# Fitting a nanobody to the strands of a cupredoxin-like domain

A protein surface made of strands poses a particular chemical problem. Its exposed backbone needs hydrogen-bond partners at the proper distance and angle, while its side chains mix polar and greasy groups. Here the target is an EfeO-type cupredoxin-like domain-containing protein from the Terrabacteria group, and the site sets an aspartate and an arginine among serines and aliphatic residues.

Target sequence: MRRGLRRRTLLLGLGALVVVACQAGPPAGAPVETDRVLMPPSYRFDPPVIRVRAGTTVTWENRDHFPHTVTLLDGSADLVVQPGQSASLTFDRPGDYPYTCRFHRQAMNGRVIVVSR

Starting nanobody (VHH): DVQLVESGGGLVHPGGSLRLSCAASGRTSSINSVGWFRQAPGKDREFVAAINLKGGSTYYADSVQGRFTISRDNDKNSVYLQMNSLKPEDTAVYYCAARKRPMLTNTADYYDYWGRGTQVTVSS

This is the structural model for those sequences.
Amino acid sequence: MRRGLRRRTLLLGLGALVVVACQAGPPAGAPVETDRVLMPPSYRFDPPVIRVRAGTTVTWENRDHFPHTVTLLDGSADLVVQPGQSASLTFDRPGDYPYTCRFHRQAMNGRVIVVSR
Amino acid sequence: DVQLVESGGGLVHPGGSLRLSCAASGRTSSINSVGWFRQAPGKDREFVAAINLKGGSTYYADSVQGRFTISRDNDKNSVYLQMNSLKPEDTAVYYCAARKRPMLTNTADYYDYWGRGTQVTVSS
């Protein structure tokens, strides 16, 4: 008995495979006006989206038990923040500055929106 | 090939000031970021400050923010660390390090060139 009724007859549609993209893009949402971002347990930036004026120094505080990074996607900074430590960056130019933790890129993404003074 | 030479270290009382210099020689046009690191006896080397030479952006360790200032003189191929309000915990050998790419980073492994260090001692 031949297996001619196999799924091979239906393989004509296999060219339409959907590639599930990882959701590693910058977070969206209402920005919070603050110059402080926490990294609490659960691999996140809190708040994930902030807004500051040009010339503001933003501080990240790591309250998690693991090292995290502030890695700007434009390649201008990569700062490791050890547990219990802080890191700061000054943003002088208006713009949109997405960043990630390069250790936890899937879950841990943030965004600094810099507006003119 | 790039060589880095630190100078300006010394002994100072608490609350005092020192200015460290990092002079670069050789193929200095290949340097685009400079950092300062320090190592106290019995401790791991730690990051102090960095500057991106392309735009002048700076970054400081939390322990020195507001007391230390990193600056540059591109004509002299030099980077400076002004250290004010010095404390006994600032006692260390201070190392200058340089990086080919223009990125602010506190990770020592990203730095391509290293100086031999200069001693800073803050004591009564």
């Amino acid at each position: 008995m031949r297996r001619g009724l196999r799924r091979r007859t239906l393989l004509l549609g296999l060219g339409a495979l959907v590639v599930v993209a990882c959701q590693a893009g910058p977070p969206a949402g209402a920005p919070v006006e603050t110059d402080r971002v926490l990294m609490p347990p659960s691999y996140r930036f809190d708040p994930p989206v902030i807004r500051v004026r040009a010339g503001t120094t933003v501080t990240w505080e790591n309250r998690d038990h693991f090292p995290h990074t502030v890695t700007l996607l434009d390649g201008s900074a990569d700062l490791v923040v050890q547990p219990g430590q802080s890191a700061s960056l000054t943003f002088d130019r208006p713009g949109d500055y997405p960043y990630t933790c390069r250790f936890h890129r899937q879950a841990m993404n943030g965004r600094v929106i810099v507006v003119s003074r | 090939d790039v060589q880095l030479v630190e100078s300006g270290g010394g002994l100072v009382h608490p609350g005092g000031s020192l200015r460290l210099s990092c002079a670069a020689s050789g193929r200095t046009s290949s340097i685009n970021s400079v950092g300062w690191f320090r190592q106290a006896p019995g401790k791991d080397r730690e990051f102090v400050a960095a500057i991106n030479l392309k735009g002048g952006s700076t970054y400081y360790a939390d322990s020195v923010q507001g007391r230390f200032t990193i600056s540059r003189d591109n004509d002299k191929n030099s980077v400076y660390l002004q250290m004010n309000s010095l404390k006994p915990e600032d006692t260390a050998v201070y190392y200058c390090a340089a990086r080919k790419r223009p990125m602010l980073t506190n990770t020592a492994d990203y730095y391509d060139y290293w100086g031999r260090g200069t001693q800073v001692t803050v004591s009564s």

Nothing here is measured: the structures are computed, and every binding outcome is inferred from them. Numbering runs sequentially along each chain, not by an antibody scheme.

At the start, the binder's CDR3 loop lays Met103 through Asn106 along target Ser76 through Val80, with further contacts from Tyr59 in CDR2 and Asp62 in the framework. Each mutant is made from, and compared with, the best design so far, called the baseline. All substitutions are in the binder.

## 1. T105W

Binder Thr105 hydrogen-bonds to the backbone of target Asp78. With tryptophan there, predicted binding drops sharply. No reliable pose emerges, perhaps because the indole is too bulky and cannot replace the hydroxyl.

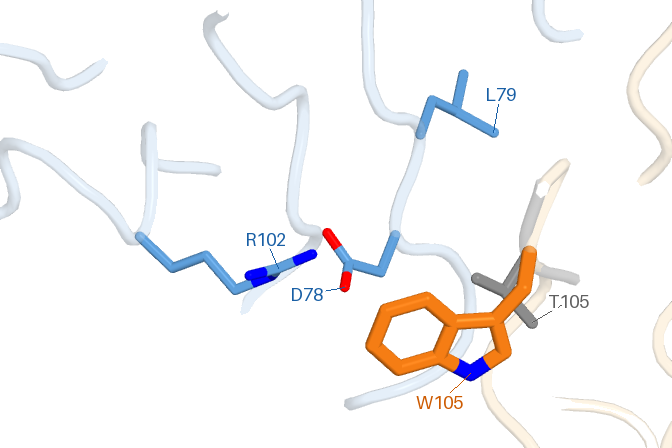
T105W near target Asp78, Leu79 and Arg102, with the old side chain gray, the new one orange and target residues blue. Each close-up shows one of several predicted models, with close polar atoms joined by dashes; only those that persist from model to model count as bonds in the text.

## 2. N106M and Y110T

Binder Asn106 rests against target Leu79 and Val80 and hydrogen-bonds to the Val80 backbone, while Tyr110, also in CDR3, grazes target Asp78 and Arg102. With both substitutions present, the binder's hold is expected to loosen greatly. Its placement becomes uncertain. Losing the asparagine amide may matter, but the two effects cannot be separated.

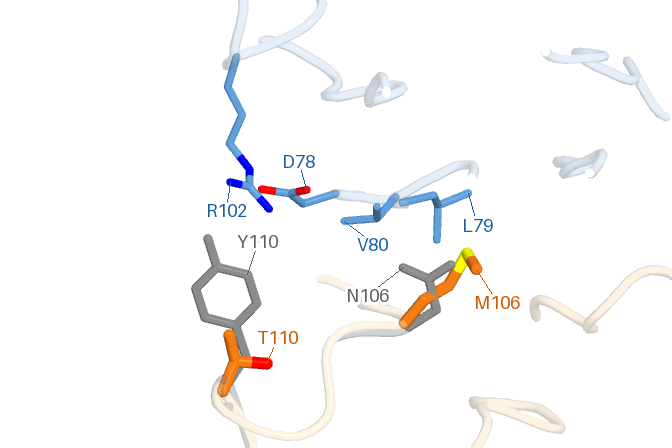
N106M and Y110T laid onto the earlier pose, beside target Asp78, Leu79, Val80 and Arg102.

## 3. T105E

Glutamate replaces the threonine that bonds to the backbone of target Asp78. The modelled complex is far less tight than the baseline and has no dependable geometry. A carboxylate cannot donate a hydrogen bond, and the nearby aspartate may repel it.

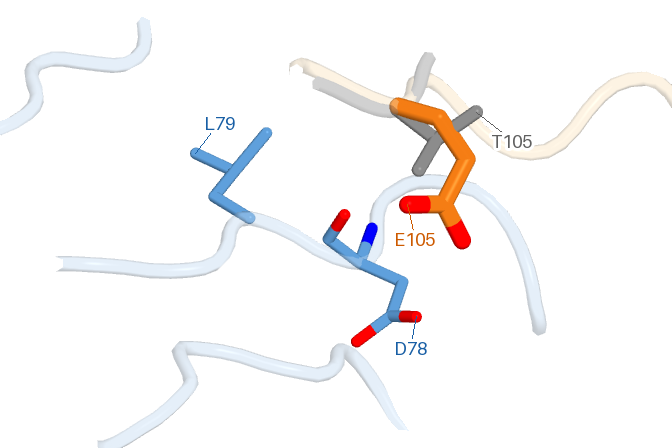
T105E beside target Asp78 and Leu79.

## 4. T105H

Histidine now takes the place of Thr105 at the target's Asp78 backbone. Computed binding falls steeply, and the contacts cannot be trusted. Histidine can hydrogen-bond, so the position probably demands threonine's size and reach as well as polarity.

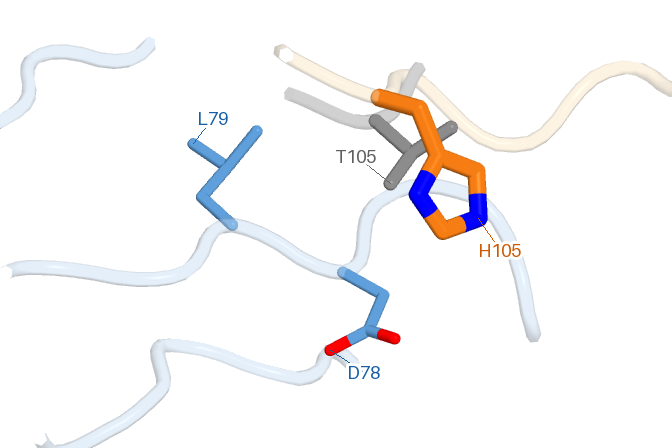
T105H with target Asp78 and Leu79.

## 5. L104F

Binder Leu104 pairs its backbone with those of target Ser76 and Asp78 and leans on Ala77. Given phenylalanine, the predicted hold loosens greatly. No convincing pose remains, suggesting that the rigid ring disturbs the backbone pairing.

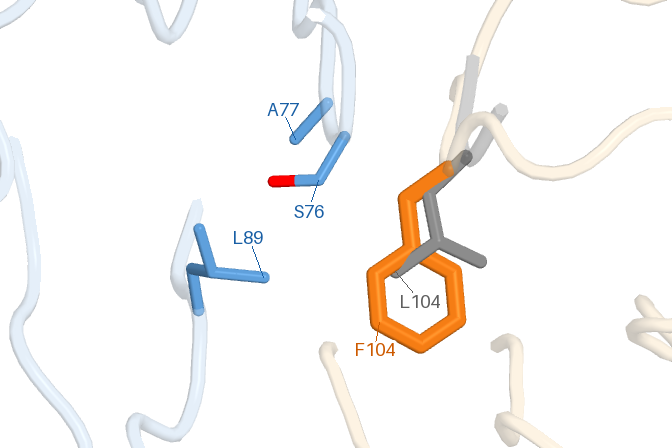
L104F near target Ser76, Ala77 and Leu89.

## 6. N106P

Asn106, which contacts target Leu79 and bonds to the Val80 backbone, becomes proline. This mutant is predicted to bind far less tightly than the baseline and cannot be placed reliably. Proline removes both the side-chain amide and the backbone NH, and it may also bend the loop.

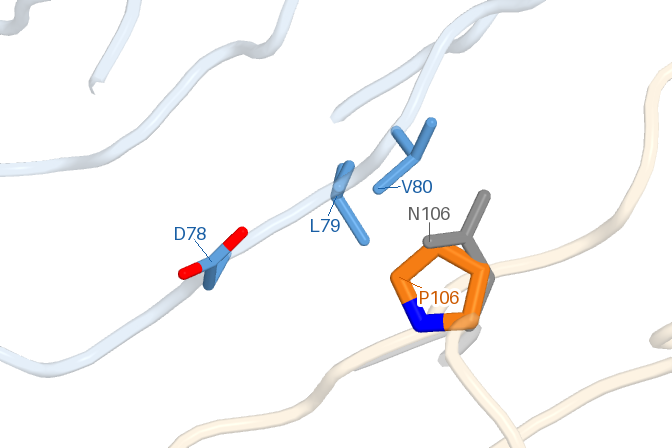
N106P laid onto the earlier pose, with target Asp78, Leu79 and Val80.

## 7. L104V

Valine shortens Leu104, which lies along target Ser76, Ala77 and Asp78. Modelled binding drops. The backbone bonds and the Ala77 contact survive, so the contacts do not explain the loss. Valine may simply fill the space less well.

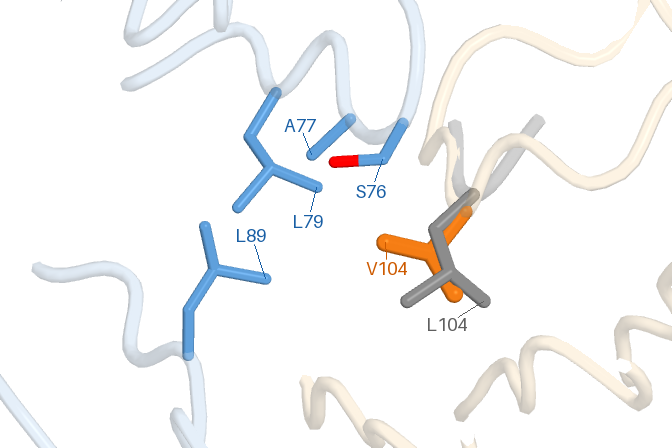
L104V among target Ser76, Ala77, Leu79 and Leu89.

## 8. P102L

Binder Pro102, in CDR3, only brushes target Gly75. With leucine present, the hold is expected to weaken severely. No clear pose is found, so proline may serve mainly to shape the loop.

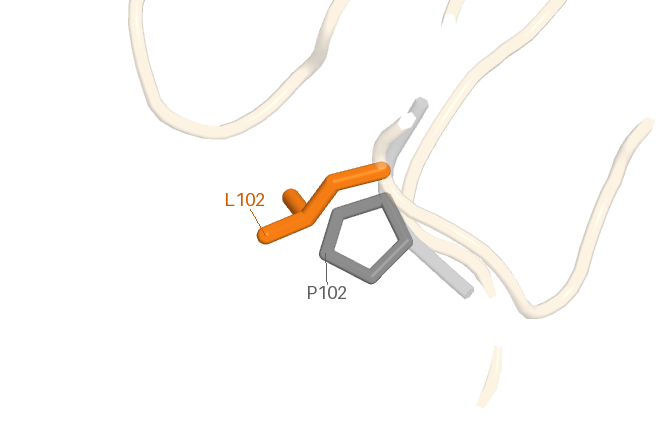
P102L, with no target residue close enough to draw.

## 9. M103Y

Binder Met103 lies against target Ala77 and Asp78. The tyrosine mutant forms a much weaker predicted complex than the baseline. Its arrangement is uncertain, possibly because a stiff ring cannot follow the surface as flexible methionine does.

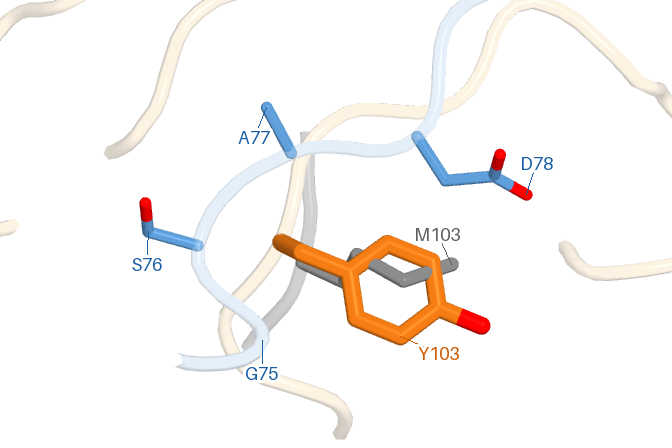
M103Y alongside target Gly75, Ser76, Ala77 and Asp78.

## 10. Y59Q

Binder Tyr59 covers target Leu79, Ala87 and Ser88. With glutamine, computed binding declines. Only the Leu79 contact remains, and a polar amide is probably a poor partner for that hydrocarbon. The starting design is still the baseline.

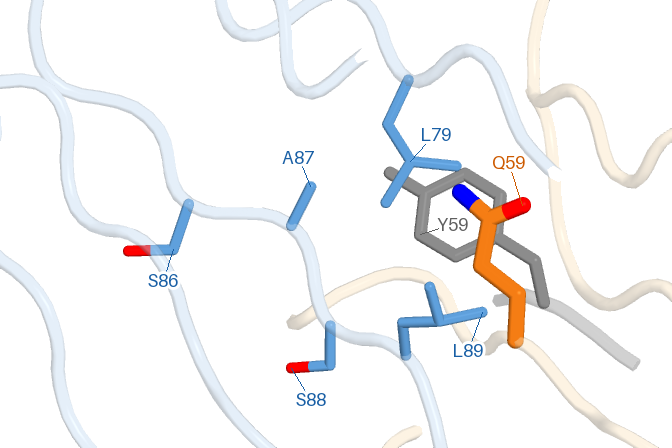
Y59Q facing target Leu79 and Ser86 through Leu89.

## 11. K100R

Binder Lys100, in CDR3, makes no lasting contact with the target. Provided arginine is present, the predicted hold tightens, and this mutant becomes the baseline. Arg100 keeps the positive charge and has no lasting contact either, so the interface does not explain the gain. An effect on loop shape is possible.

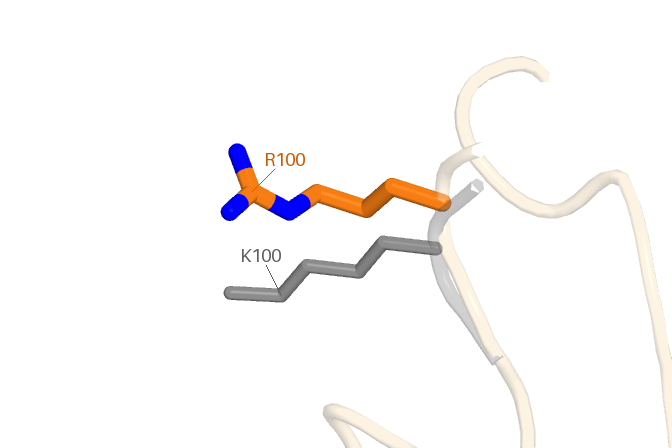
K100R, with no target residue near enough to show.

## 12. N52I and T107V

Binder Asn52 in CDR2 skims target Ser76, and Thr107 in CDR3 skims target Val80 and Arg102. The double mutant is modelled to bind more tightly than the baseline, and both substitutions are carried forward. The light contacts persist, and Val107 also brushes target Asp78. Less polar side chains may shed water more easily at the rim, though neither substitution can be credited alone.

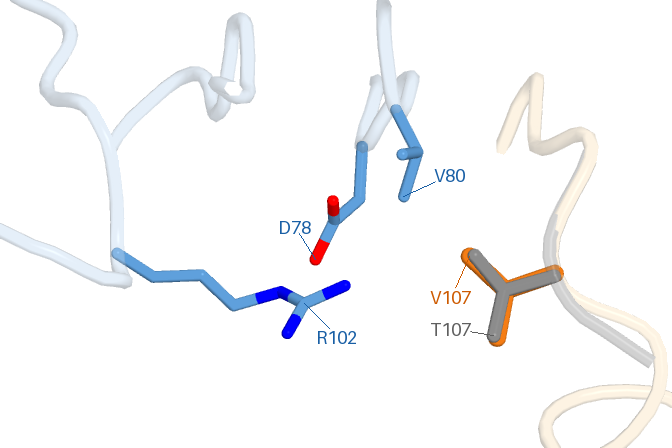
T107V near target Asp78, Val80 and Arg102.

## 13. I52F and Y110F

In this baseline, binder Ile52 grazes target Ser76, while Tyr110 both presses on and hydrogen-bonds to target Asp78. With phenylalanine at both positions, predicted binding falls sharply. Phe52 still grazes the serine, and Phe110 keeps the packing but loses the bond. The missing hydroxyl is a plausible cause, although extra bulk at position 52 could contribute.

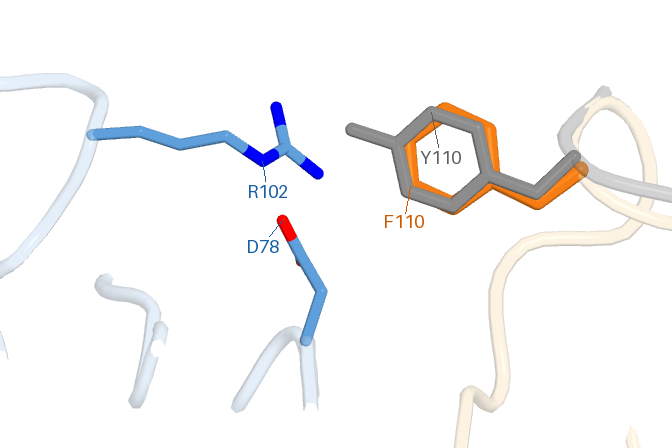
Y110F beside target Asp78 and Arg102.

## 14. Y59V

Binder Tyr59 now sits against target Leu79 and Ala87. With valine in place, the hold is expected to tighten, and Y59V joins the baseline. Val59 touches only Leu79, while binder Asp62 regains contact with target Ser86. Glutamine also keeps the Leu79 contact yet fares worse, albeit in an earlier baseline, so valine's advantage probably lies in being nonpolar as well as compact.

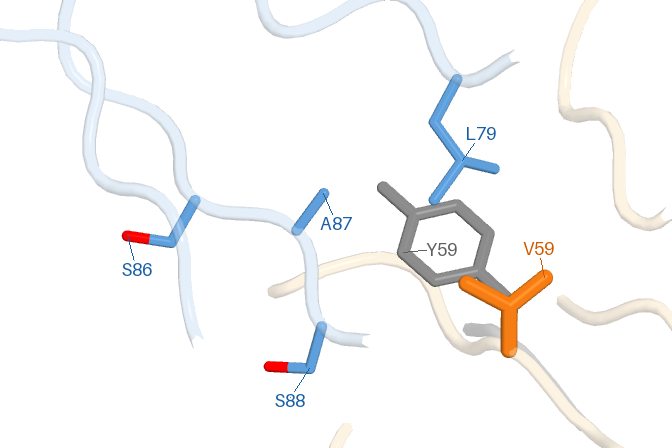
Y59V facing target Leu79, Ser86, Ala87 and Ser88.

## 15. Y110G

Glycine removes the ring and hydroxyl with which binder Tyr110 engages target Asp78. The computed complex is less tight than the baseline. Gly110 has no stable contact, and new packing of binder Met103 on target Gly75 and binder Val107 on target Val80 apparently fails to compensate.

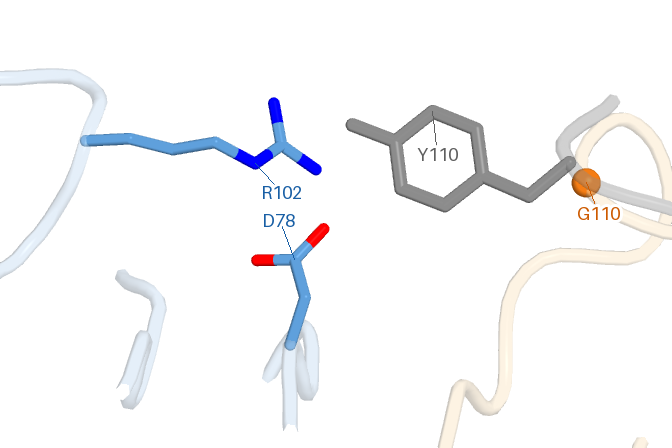
Y110G with target Asp78 and Arg102.

## 16. V59P and L104D

Binder Val59 touches target Leu79, and Leu104 rests on target Ala77 between its backbone bonds to Ser76 and Asp78. With both replaced, modelled binding drops steeply. Pro59 keeps its contact, and binder Ser57 now meets target Leu89 and Thr90. Asp104 retains the backbone bonds but loses Ala77. A charge in that nonpolar spot is probably costly, though proline may also strain CDR2.

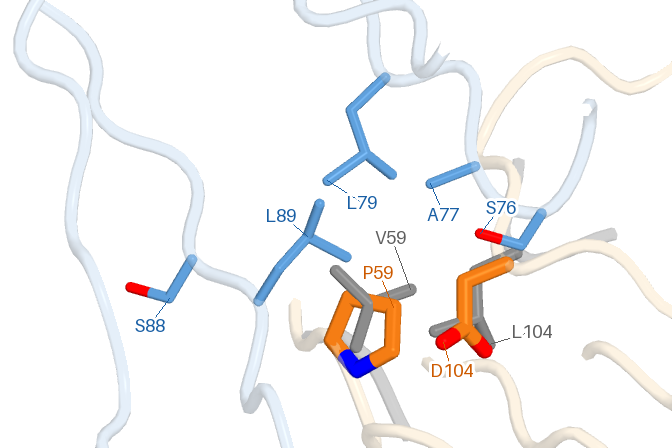
L104D and V59P near target Ser76, Ala77, Leu79, Ser88 and Leu89.

## 17. L104S

Serine replaces the leucine that lies on target Ala77 and pairs with the flanking backbone. The predicted hold loosens greatly, leaving no trustworthy pose. Together with the other substitutions here, this suggests that the position needs a nonpolar side chain of leucine's size and shape.

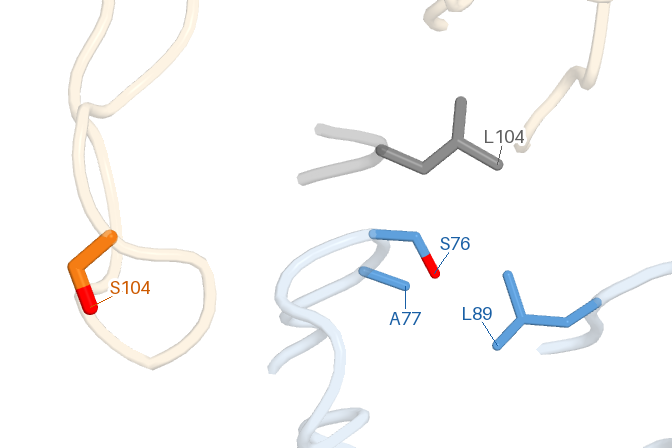
L104S laid onto the earlier pose, near target Ser76, Ala77 and Leu89.

## 18. T105I

Binder Thr105, still bonded to the backbone of target Asp78, becomes isoleucine. This mutant is predicted to bind far less tightly than the baseline, and its placement is unresolved. Isoleucine shares threonine's branching but is larger and lacks the hydroxyl, which again points to a need for a small hydrogen-bonding residue.

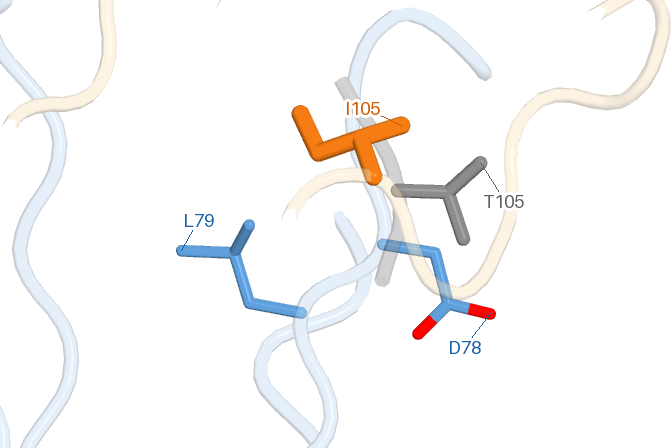
T105I next to target Asp78 and Leu79.

## The resulting design

The best design carries N52I, Y59V, K100R and T107V. It is predicted to bind far better than the start, and its interface is modelled with confidence.

Final sequence: DVQLVESGGGLVHPGGSLRLSCAASGRTSSINSVGWFRQAPGKDREFVAAIILKGGSTVYADSVQGRFTISRDNDKNSVYLQMNSLKPEDTAVYYCAARRRPMLTNVADYYDYWGRGTQVTVSS

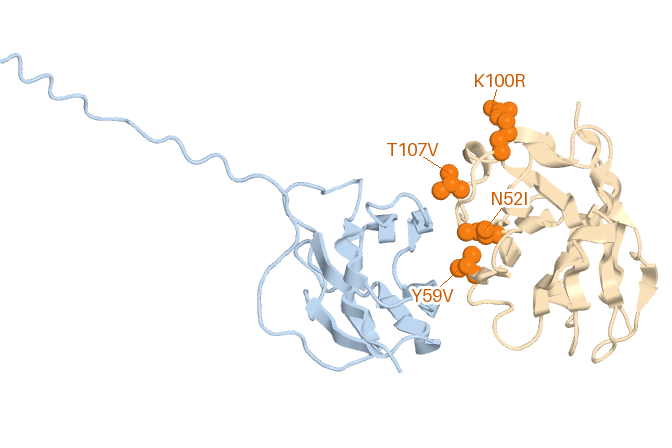
The whole final complex, with the target pale blue, the binder pale orange and side chains that differ from the start as orange spheres.

## What this target wants from a binder

The predictions favor a CDR3 that runs along target Ser76 through Val80 and satisfies its backbone. Binder Leu104 supplies backbone pairing and a medium-sized aliphatic side chain, while the short polar residues Thr105 and Asn106 bond to the backbones of target Asp78 and Val80. Flexible Met103 covers target Ser76 through Asp78, and Pro102 probably sets the loop's shape. Bulky rings at binder positions 103 to 105, a shorter or polar side chain at 104, a charged or greasy one at 105, and proline at 106 are all disfavored.

Around this core, the predictions favor tyrosine at binder position 110, offering both ring and hydroxyl to target Asp78, and compact valine over polar glutamine at 59, against target Leu79. Binder Asp62 adds a hydrogen bond to the backbone of target Ser86, though no substitution tests it. Arginine at 100 and the aliphatic pair at 52 and 107 also help, for less certain reasons. The predicted gains all come from adjusting the periphery while leaving binder residues 102 to 106 intact.